The target was subunit 7 of an arthropod cytochrome b-c1 complex: MAFRQFVQKYVATKGVKRWFFNRMAYNQYGLYRDDLFYETPEVQEAVRRLPQEIQDARVYRIQRAFQLSISQSVLPKEEWTKFEDDLSNHYLQPYIDEVKREKKEKDLWAKMH

The starting binder was a nanobody, numbered sequentially along its chain: QVQLVETGGGLVQAGGSLRLSCVASGGDFYPFIMGWFRQAPGKERDFVAGINLINGKTYYQDSVKGRFTISRDNAKNTVYLQMNSLKPEDTAVYYCKALVVELGDDIVLYDVWGRGTLVTVSS

Computed backbone of the complex, before any changes:
Amino acid sequence: MAFRQFVQKYVATKGVKRWFFNRMAYNQYGLYRDDLFYETPEVQEAVRRLPQEIQDARVYRIQRAFQLSISQSVLPKEEWTKFEDDLSNHYLQPYIDEVKREKKEKDLWAKMH
Amino acid sequence: QVQLVETGGGLVQAGGSLRLSCVASGGDFYPFIMGWFRQAPGKERDFVAGINLINGKTYYQDSVKGRFTISRDNAKNTVYLQMNSLKPEDTAVYYCKALVVELGDDIVLYDVWGRGTLVTVSS
Repeated sequence: MAFRQFVQKYVATKGVKRWFFNRMAYNQYGLYRDDLFYETPEVQEAVRRLPQEIQDARVYRIQRAFQLSISQSVLPKEEWTKFEDDLSNHYLQPYIDEVKREKKEKDLWAKMH
Repeated sequence: QVQLVETGGGLVQAGGSLRLSCVASGGDFYPFIMGWFRQAPGKERDFVAGINLINGKTYYQDSVKGRFTISRDNAKNTVYLQMNSLKPEDTAVYYCKALVVELGDDIVLYDVWGRGTLVTVSS
């Protein structure tokens, strides 16, 4: 078995993904992956569609991360975003996917007319 | 790799003004937070001013409120620190810091520091 194939299998395991998660640093600021999308027009629209409670929580997490950054600190380790919680809370992705699908369908209709 | 470059430091008389600039450049990234820290001789690096680039909210250390103003030019990935009514206590090396999101196969959040620019305020 080739060394490269072994490394690729190992990198794909859930344990290795957890190790990389802890190295990305955003968990130490209490952020979720979906808090970090660049605000393109599609992302801005996706955010607008979120339930208000989710929007407010996102704003809070981002403001908290700002405060931690300017104080050169991170959350206590027990408050860090956990890998399983982040994995299960890709809250914005379905809305981004829907916005992109709608744009693709709108563009197709425009070409047909 | 993202790099920060500070300019605008120098020697100024007490009561004078200086404007510092920090330009962020590099690959495929965007700054999430940018700010200024300073380190006087024999002291630890200390927060001066910061800006949240998502909502534009600014923060200042109490000792500089009313005298210093942070602002931004997002088109140039640049933040500015306007320093007025300078005092000898403001003498320090001023560092730009950014908390950046780097885009690639994975989304990565990390701090970047500039090399610093010296500000000397004479009495």

All structures and binding changes here were predicted by computation, and none was measured.

The first design carried Y30R/F32L/K57R/I107P, and its predicted grip on the target loosened. In the parent, here the starting nanobody, Y30 of CDR1 lay against target Y38 and hydrogen-bonded to the backbone of target L36, F37 and Y38, while its neighbor F32 rested on target L31, L36 and I62. I107 in CDR3 touched target R33 and L36, and K57 in CDR2 had no regular partner. The variant could not be placed reliably. Losing both aromatic rings was a plausible cause, but the four swaps could not be separated, and none was kept.

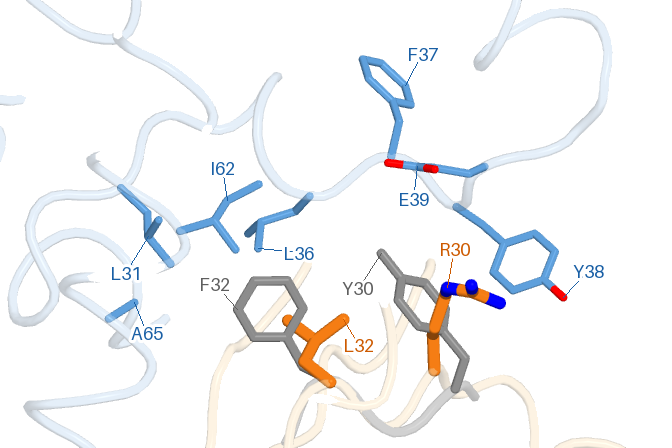
Y30R and F32L, overlaid on the parent's pose near target L31, L36, Y38 and I62, with old side chains in gray, new ones in orange and target residues in blue. In every panel, a dashed line is a polar contact in that particular model; the discussion ignores those that don't recur across predictions.

With E102R in CDR3, there was reason to expect stronger binding. Neither the glutamate nor the arginine made a persistent contact with the target, so the contacts did not explain the gain. Reversing the charge might have altered the loop's conformation or its longer-range electrostatics. This design became the parent.

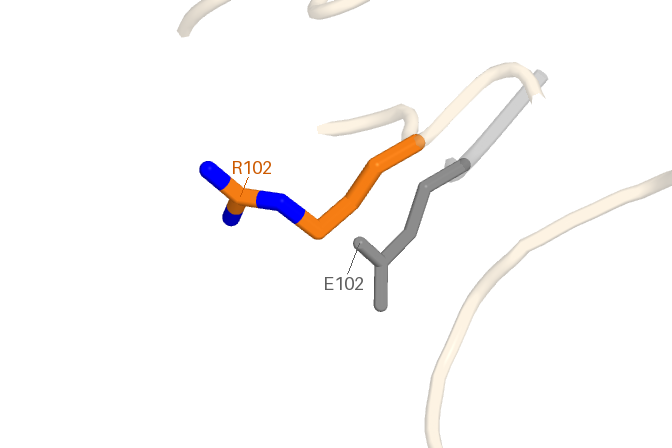
E102R, with no target residue near enough to be drawn.

The Y30S/I54G/I107P/L109D change seemed to hurt predicted binding badly. Besides the CDR1 tyrosine, it removed I54 of CDR2, which had leaned on target E39, and I107, which had met target Y26 and R33. L109 in CDR3 had sat against target A25, Y26 and Y29, with a main-chain hydrogen bond to target M24. No dependable binding mode emerged. Stripping away so much nonpolar surface and putting a carboxylate beside the target's tyrosines could both have been costly, and the parent stayed.

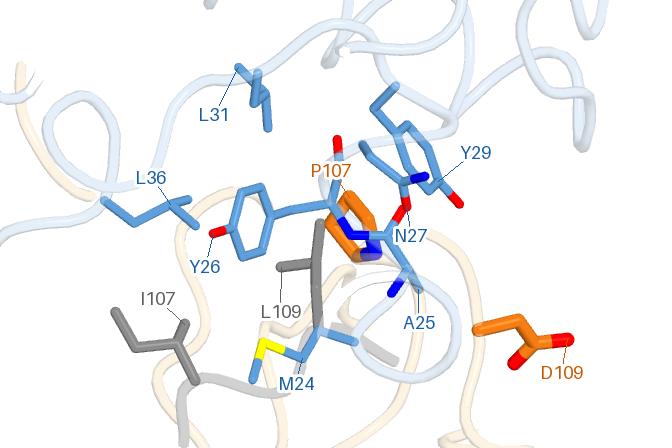
L109D and I107P, superimposed on the parent's pose beside target M24, A25, Y26 and Y29.

For I33T in CDR1, the computed verdict was neutral. The isoleucine had touched target F66. Threonine, smaller but also branched, kept that contact and added a hydrogen bond to target S69, while binder Y30 lost its bond to the backbone of target Y38. The gain and loss may have cancelled, and the swap was not carried forward.

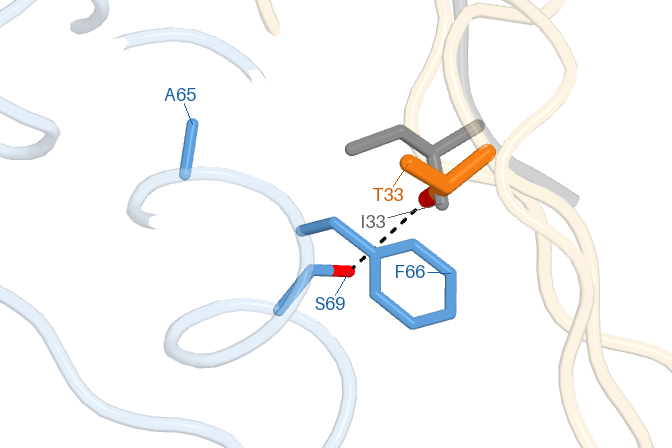
I33T beside target A65, F66 and S69.

The Y30E/F32L form was predicted to perform far worse than the parent. Binder Y30 had been holding target Y38 and the backbone of that loop, and binder F32 had covered the hydrophobic patch of target L31, L36 and I62. With glutamate and leucine in their places, the complex had no well-defined arrangement, and both swaps were dropped. Since only these two residues changed, at least one of the rings appeared to matter a great deal.

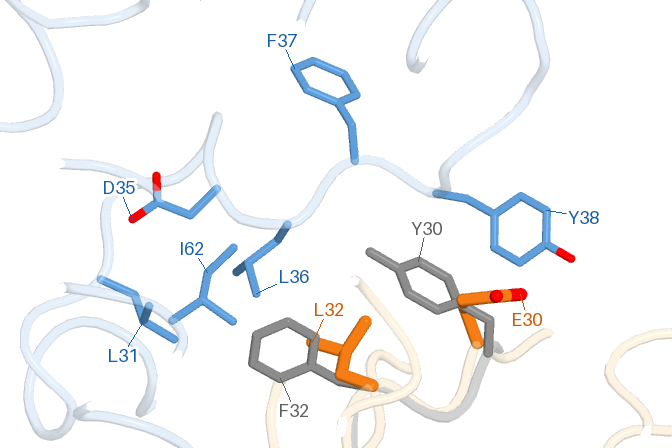
Y30E and F32L, laid over the parent's pose near target L31, L36, F37, Y38 and I62.

With L109Y alone, the modelled grip loosened sharply. The leucine had fitted against target A25, Y26 and Y29 while its backbone paired with target M24, but the tyrosine variant found no convincing placement. A long, rigid ring with a polar tip may have been too much for a site that accommodated a compact aliphatic group. The parent kept its leucine.

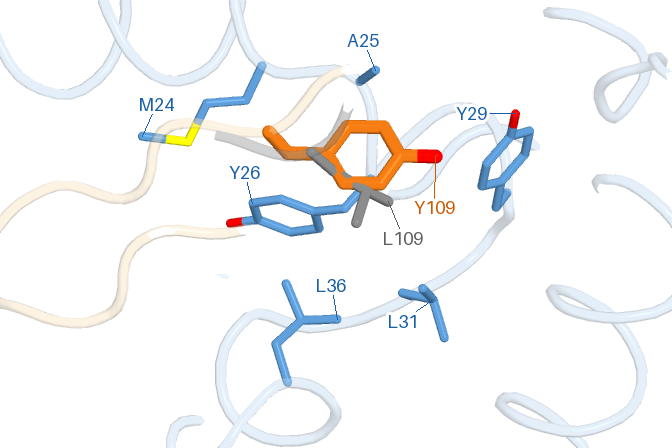
L109Y beside target M24, A25, Y26 and Y29.

N52M in CDR2 gave reason to expect stronger binding. The asparagine had reached only target F66, whereas methionine spread across I62, Q63 and F66 on the same target helix. A longer, flexible, nonpolar side chain probably suited that largely greasy face. Elsewhere, binder I54 picked up target I62, binder K97 gained a hydrogen bond to target S69, and binder V101 met target L36, so the benefit may have been partly indirect. M52 passed into the new parent.

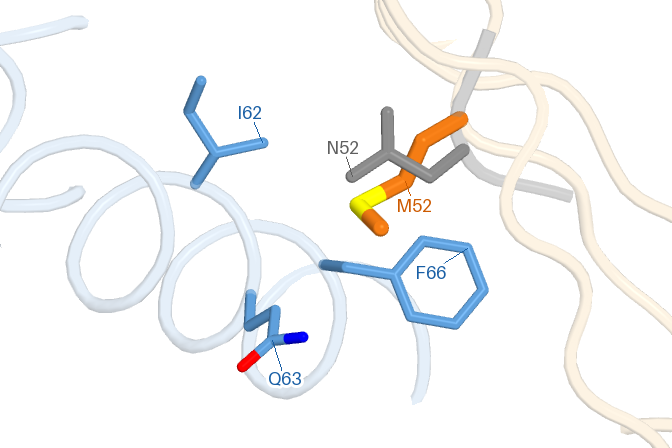
N52M against target I62, Q63 and F66.

The Y30M/G50R/M52V/K57N combination seemed to do heavy damage to predicted binding. Methionine could not supply the hydroxyl of binder Y30, and valine shortened the side chain that had spanned target I62, Q63 and F66. Also in CDR2, G50 had only grazed target F66 and K57 had brushed target Q63. An arginine in place of that glycine might have crowded the helix, but the variant's position was too uncertain to show it. All four swaps were discarded.

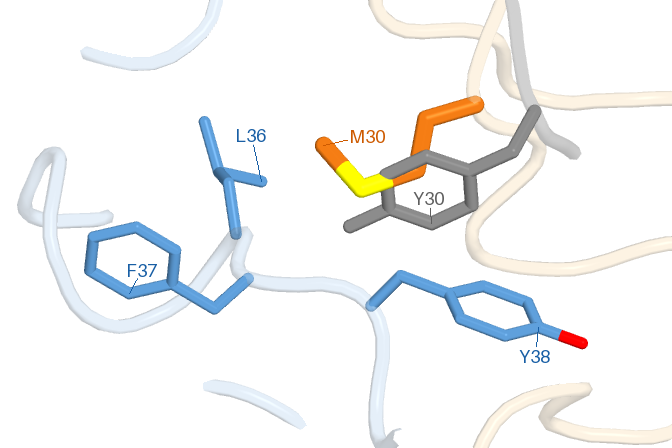
Y30M, overlaid on the parent's pose next to target L36, F37 and Y38.

For I33F/Y59R/L109I, the predicted verdict was favorable. Binder F33 extended the isoleucine's contact with target F66 to A65 and S69. In CDR2, Y59 had touched target F66, whereas arginine lay along F66 and I70 and hydrogen-bonded to target Q67. Binder I109 stayed against target Y26 and met A25, but gave up target Y29 and the main-chain bond to M24. Framework F37 gained target Q72, while binder Y30 lost its bond to the backbone of target Y38 and binder M52 left target Q63. Better coverage of the helix was a reasonable explanation, though no single swap could be credited. All three were carried forward.

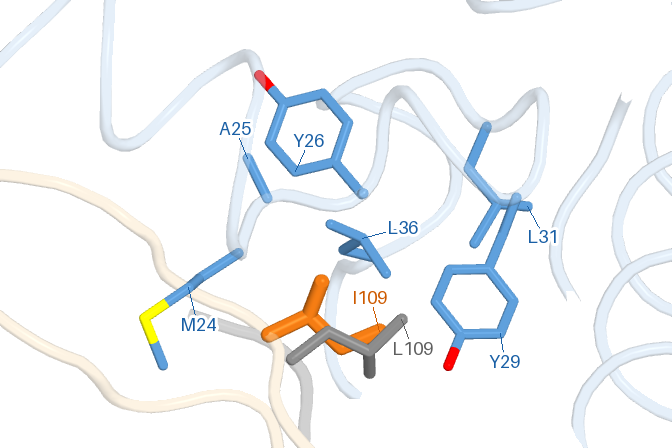
L109I near target M24, A25, Y26 and Y29.

The V108D form, changed in CDR3, performed on a par with the parent in the prediction. Valine had just skimmed target M24. Aspartate settled against target M24 and A25 and hydrogen-bonded to the backbone of target A25 and Y26. The cost of taking a carboxylate out of water may have offset those bonds, and the valine was retained.

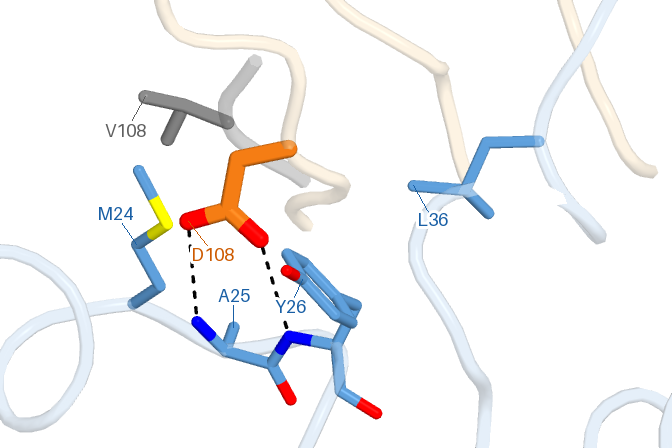
V108D beside target M24, A25 and Y26.

R59F loosened the predicted grip. Phenylalanine still touched target F66, but it lost the arginine's contact with target I70 and its hydrogen bond to target Q67. This suggested that the site rewarded a long side chain able to lie across hydrophobic residues and end in a polar group. The parent kept R59.

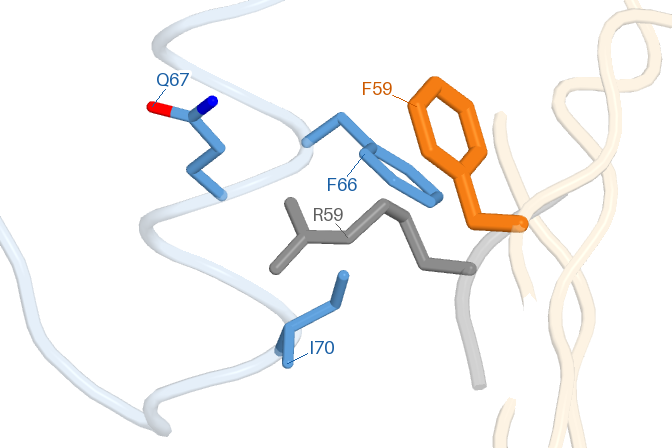
R59F near target F66, Q67 and I70.

There was reason to expect much stronger binding from L99N/D106E, both in CDR3. Leucine had simply rested on target Y29, whereas asparagine hydrogen-bonded to both Y29 and S69, linking two parts of the target. Neither acid at binder position 106 had a lasting partner. The nanobody also shifted on the target. Its Y30 and P31 gained hydrogen bonds to target Y38, and its F32 moved from target I62 to Y29, while binder F33 left target A65 and binder I54 left target E39. The asparagine bridge was the likelier cause, although it was not tested alone. The pair defined the new parent.

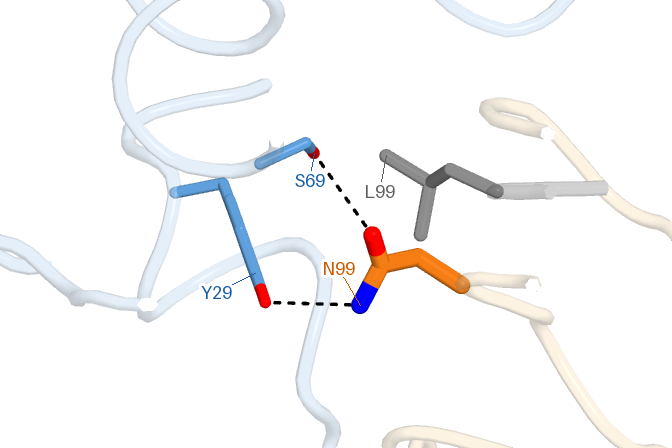
L99N with target Y29 and S69.

The D105V/E106D/Y110G/D111P change, all within CDR3, seemed to help predicted binding. Positions 105 and 106 had not engaged the target, but V105 and the restored D106 both hydrogen-bonded through their backbones to target R23. Position 110 remained out of contact, and P111, like the aspartate before it, only grazed target Y29. Binder N99 added packing against that tyrosine, while binder I109 lost target A25. Because the new bonds came from the main chain, a reshaped loop was a plausible explanation, with glycine and proline altering the conformations available. All four swaps were kept.

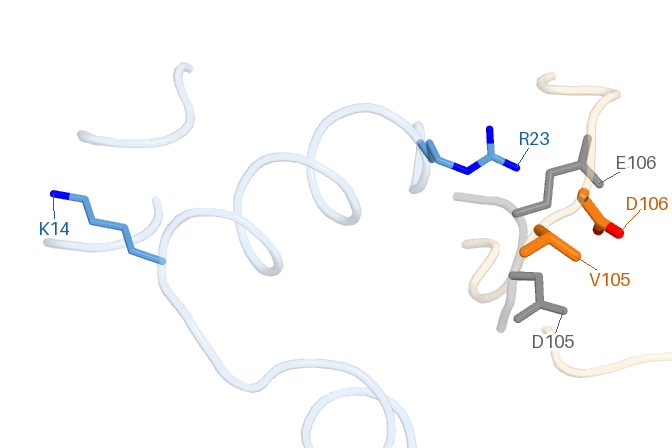
D105V and E106D near target K14 and R23.

The computed verdict on F33T was neutral. The phenylalanine had lain against target F66 and S69, and threonine gave up F66 but hydrogen-bonded to S69. As with I33T, this position appeared able to trade nonpolar contact for a polar one at little cost. F33 stayed in the parent.

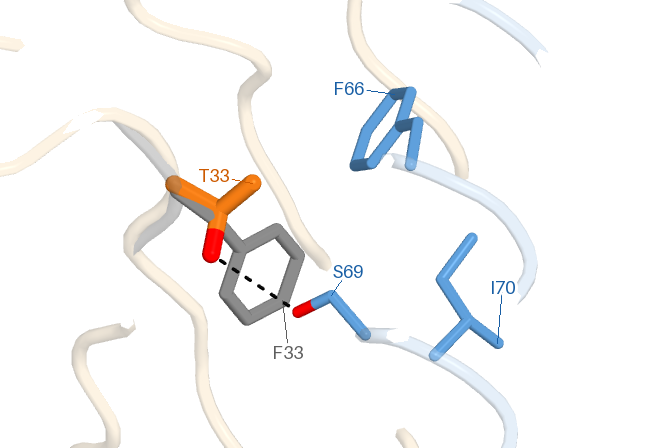
F33T beside target F66, S69 and I70.

The I51V/R59L/K97I form was expected to perform far worse than the parent. I51 in CDR2 had been only marginally in touch with target F66, but binder R59 had hydrogen-bonded to target Q67, and K97 in CDR3 to the backbone of target S69. Neither aliphatic replacement could make such a bond, and no trustworthy complex was obtained. That agreed with R59F, though the separate importance of K97 remained unknown. The swaps were not adopted.

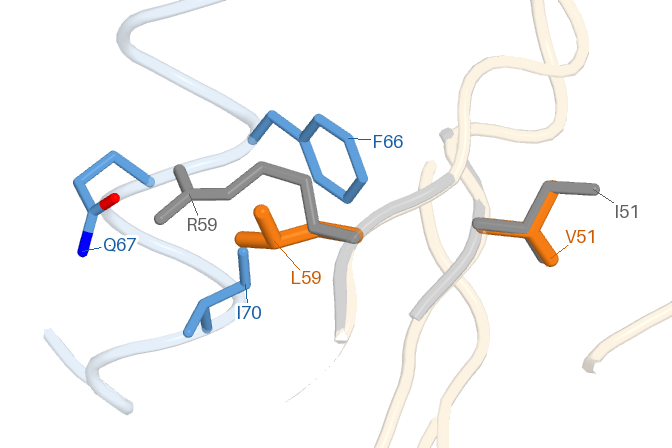
R59L and I51V, superimposed on the parent's pose near target F66, Q67 and I70.

With M52N/L53M/L103D, the modelled grip neither tightened nor loosened. Binder N52 kept target F66 but let go of I62 and A65, and M53 in CDR2 touched target Y38 as the leucine had. In CDR3, D103 kept target Y10 but lost F6. Binder F32 exchanged target Y29 for Y26 and binder V101 left target L36, while binder F33 regained target A65 and the backbone of framework R45 bonded to target Q72. These adjustments may have compensated, or methionine at 52 may have mattered less than it did earlier. The parent was unchanged.

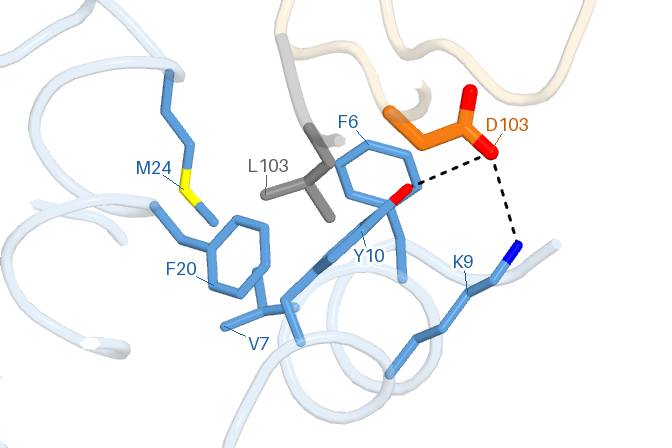
L103D near target F6, K9, Y10 and F20.

F29Y in CDR1 gave no reason to expect either stronger or weaker binding. Neither ring made sustained contact with the target, so the added hydroxyl apparently had little to act on. The swap was not kept.

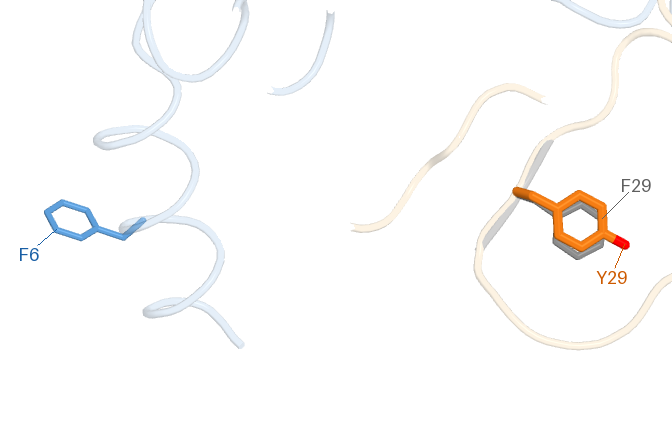
F29Y in the binder, with target F6.

The best design overall was the one produced by D105V/E106D/Y110G/D111P, which differed from the start by I33F/N52M/Y59R/L99N/E102R/D105V/L109I/Y110G/D111P. It was predicted to bind far better than the starting nanobody, through a confidently modelled interface.

Its sequence was: QVQLVETGGGLVQAGGSLRLSCVASGGDFYPFFMGWFRQAPGKERDFVAGIMLINGKTRYQDSVKGRFTISRDNAKNTVYLQMNSLKPEDTAVYYCKANVVRLGVDIVIGPVWGRGTLVTVSS

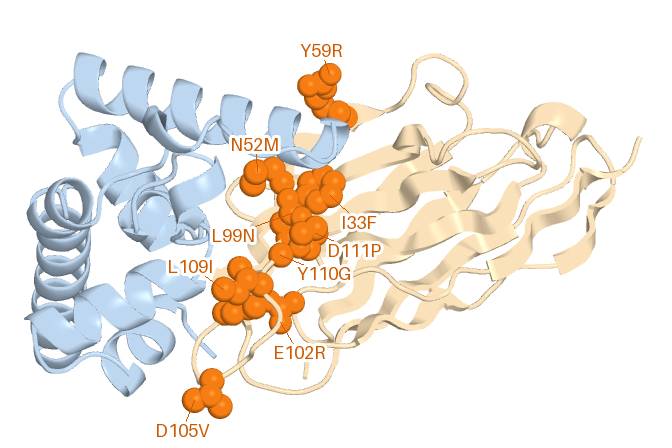
The whole final complex, with the target in pale blue, the binder in pale orange and side chains that differ from the start as orange spheres.

The predictions favored a binder that covered two largely hydrophobic areas of the target and secured them with hydrogen bonds. Around target L31, L36 and Y38, they favored the aromatic pair Y30 and F32 in CDR1. Every design that replaced Y30 fared worse, although it was never swapped alone. Along the target helix from I62 to I70, they favored a flexible nonpolar residue such as methionine at binder position 52, though asparagine was later tolerated in combination. Arginine suited binder position 59, reaching target Q67, and binder K97 held the backbone of target S69. Binder position 33 accepted isoleucine, phenylalanine or threonine, while framework F37, F47 and W113 covered target I70 and Q72.

In CDR3, the predictions favored a small polar residue, asparagine, at 99 to bridge target Y29 and S69, and a loop whose backbone at 105 and 106 could reach target R23, though both features arrived alongside other swaps. Arginine was preferred to glutamate at 102 for no visible reason, and leucine or isoleucine served at 109. The changes to avoid were removing the Y30 and F32 rings, putting tyrosine at 109 and making 59 purely hydrophobic. Extra hydrogen bonds alone, as from T33 or D108, were not enough to improve predicted binding.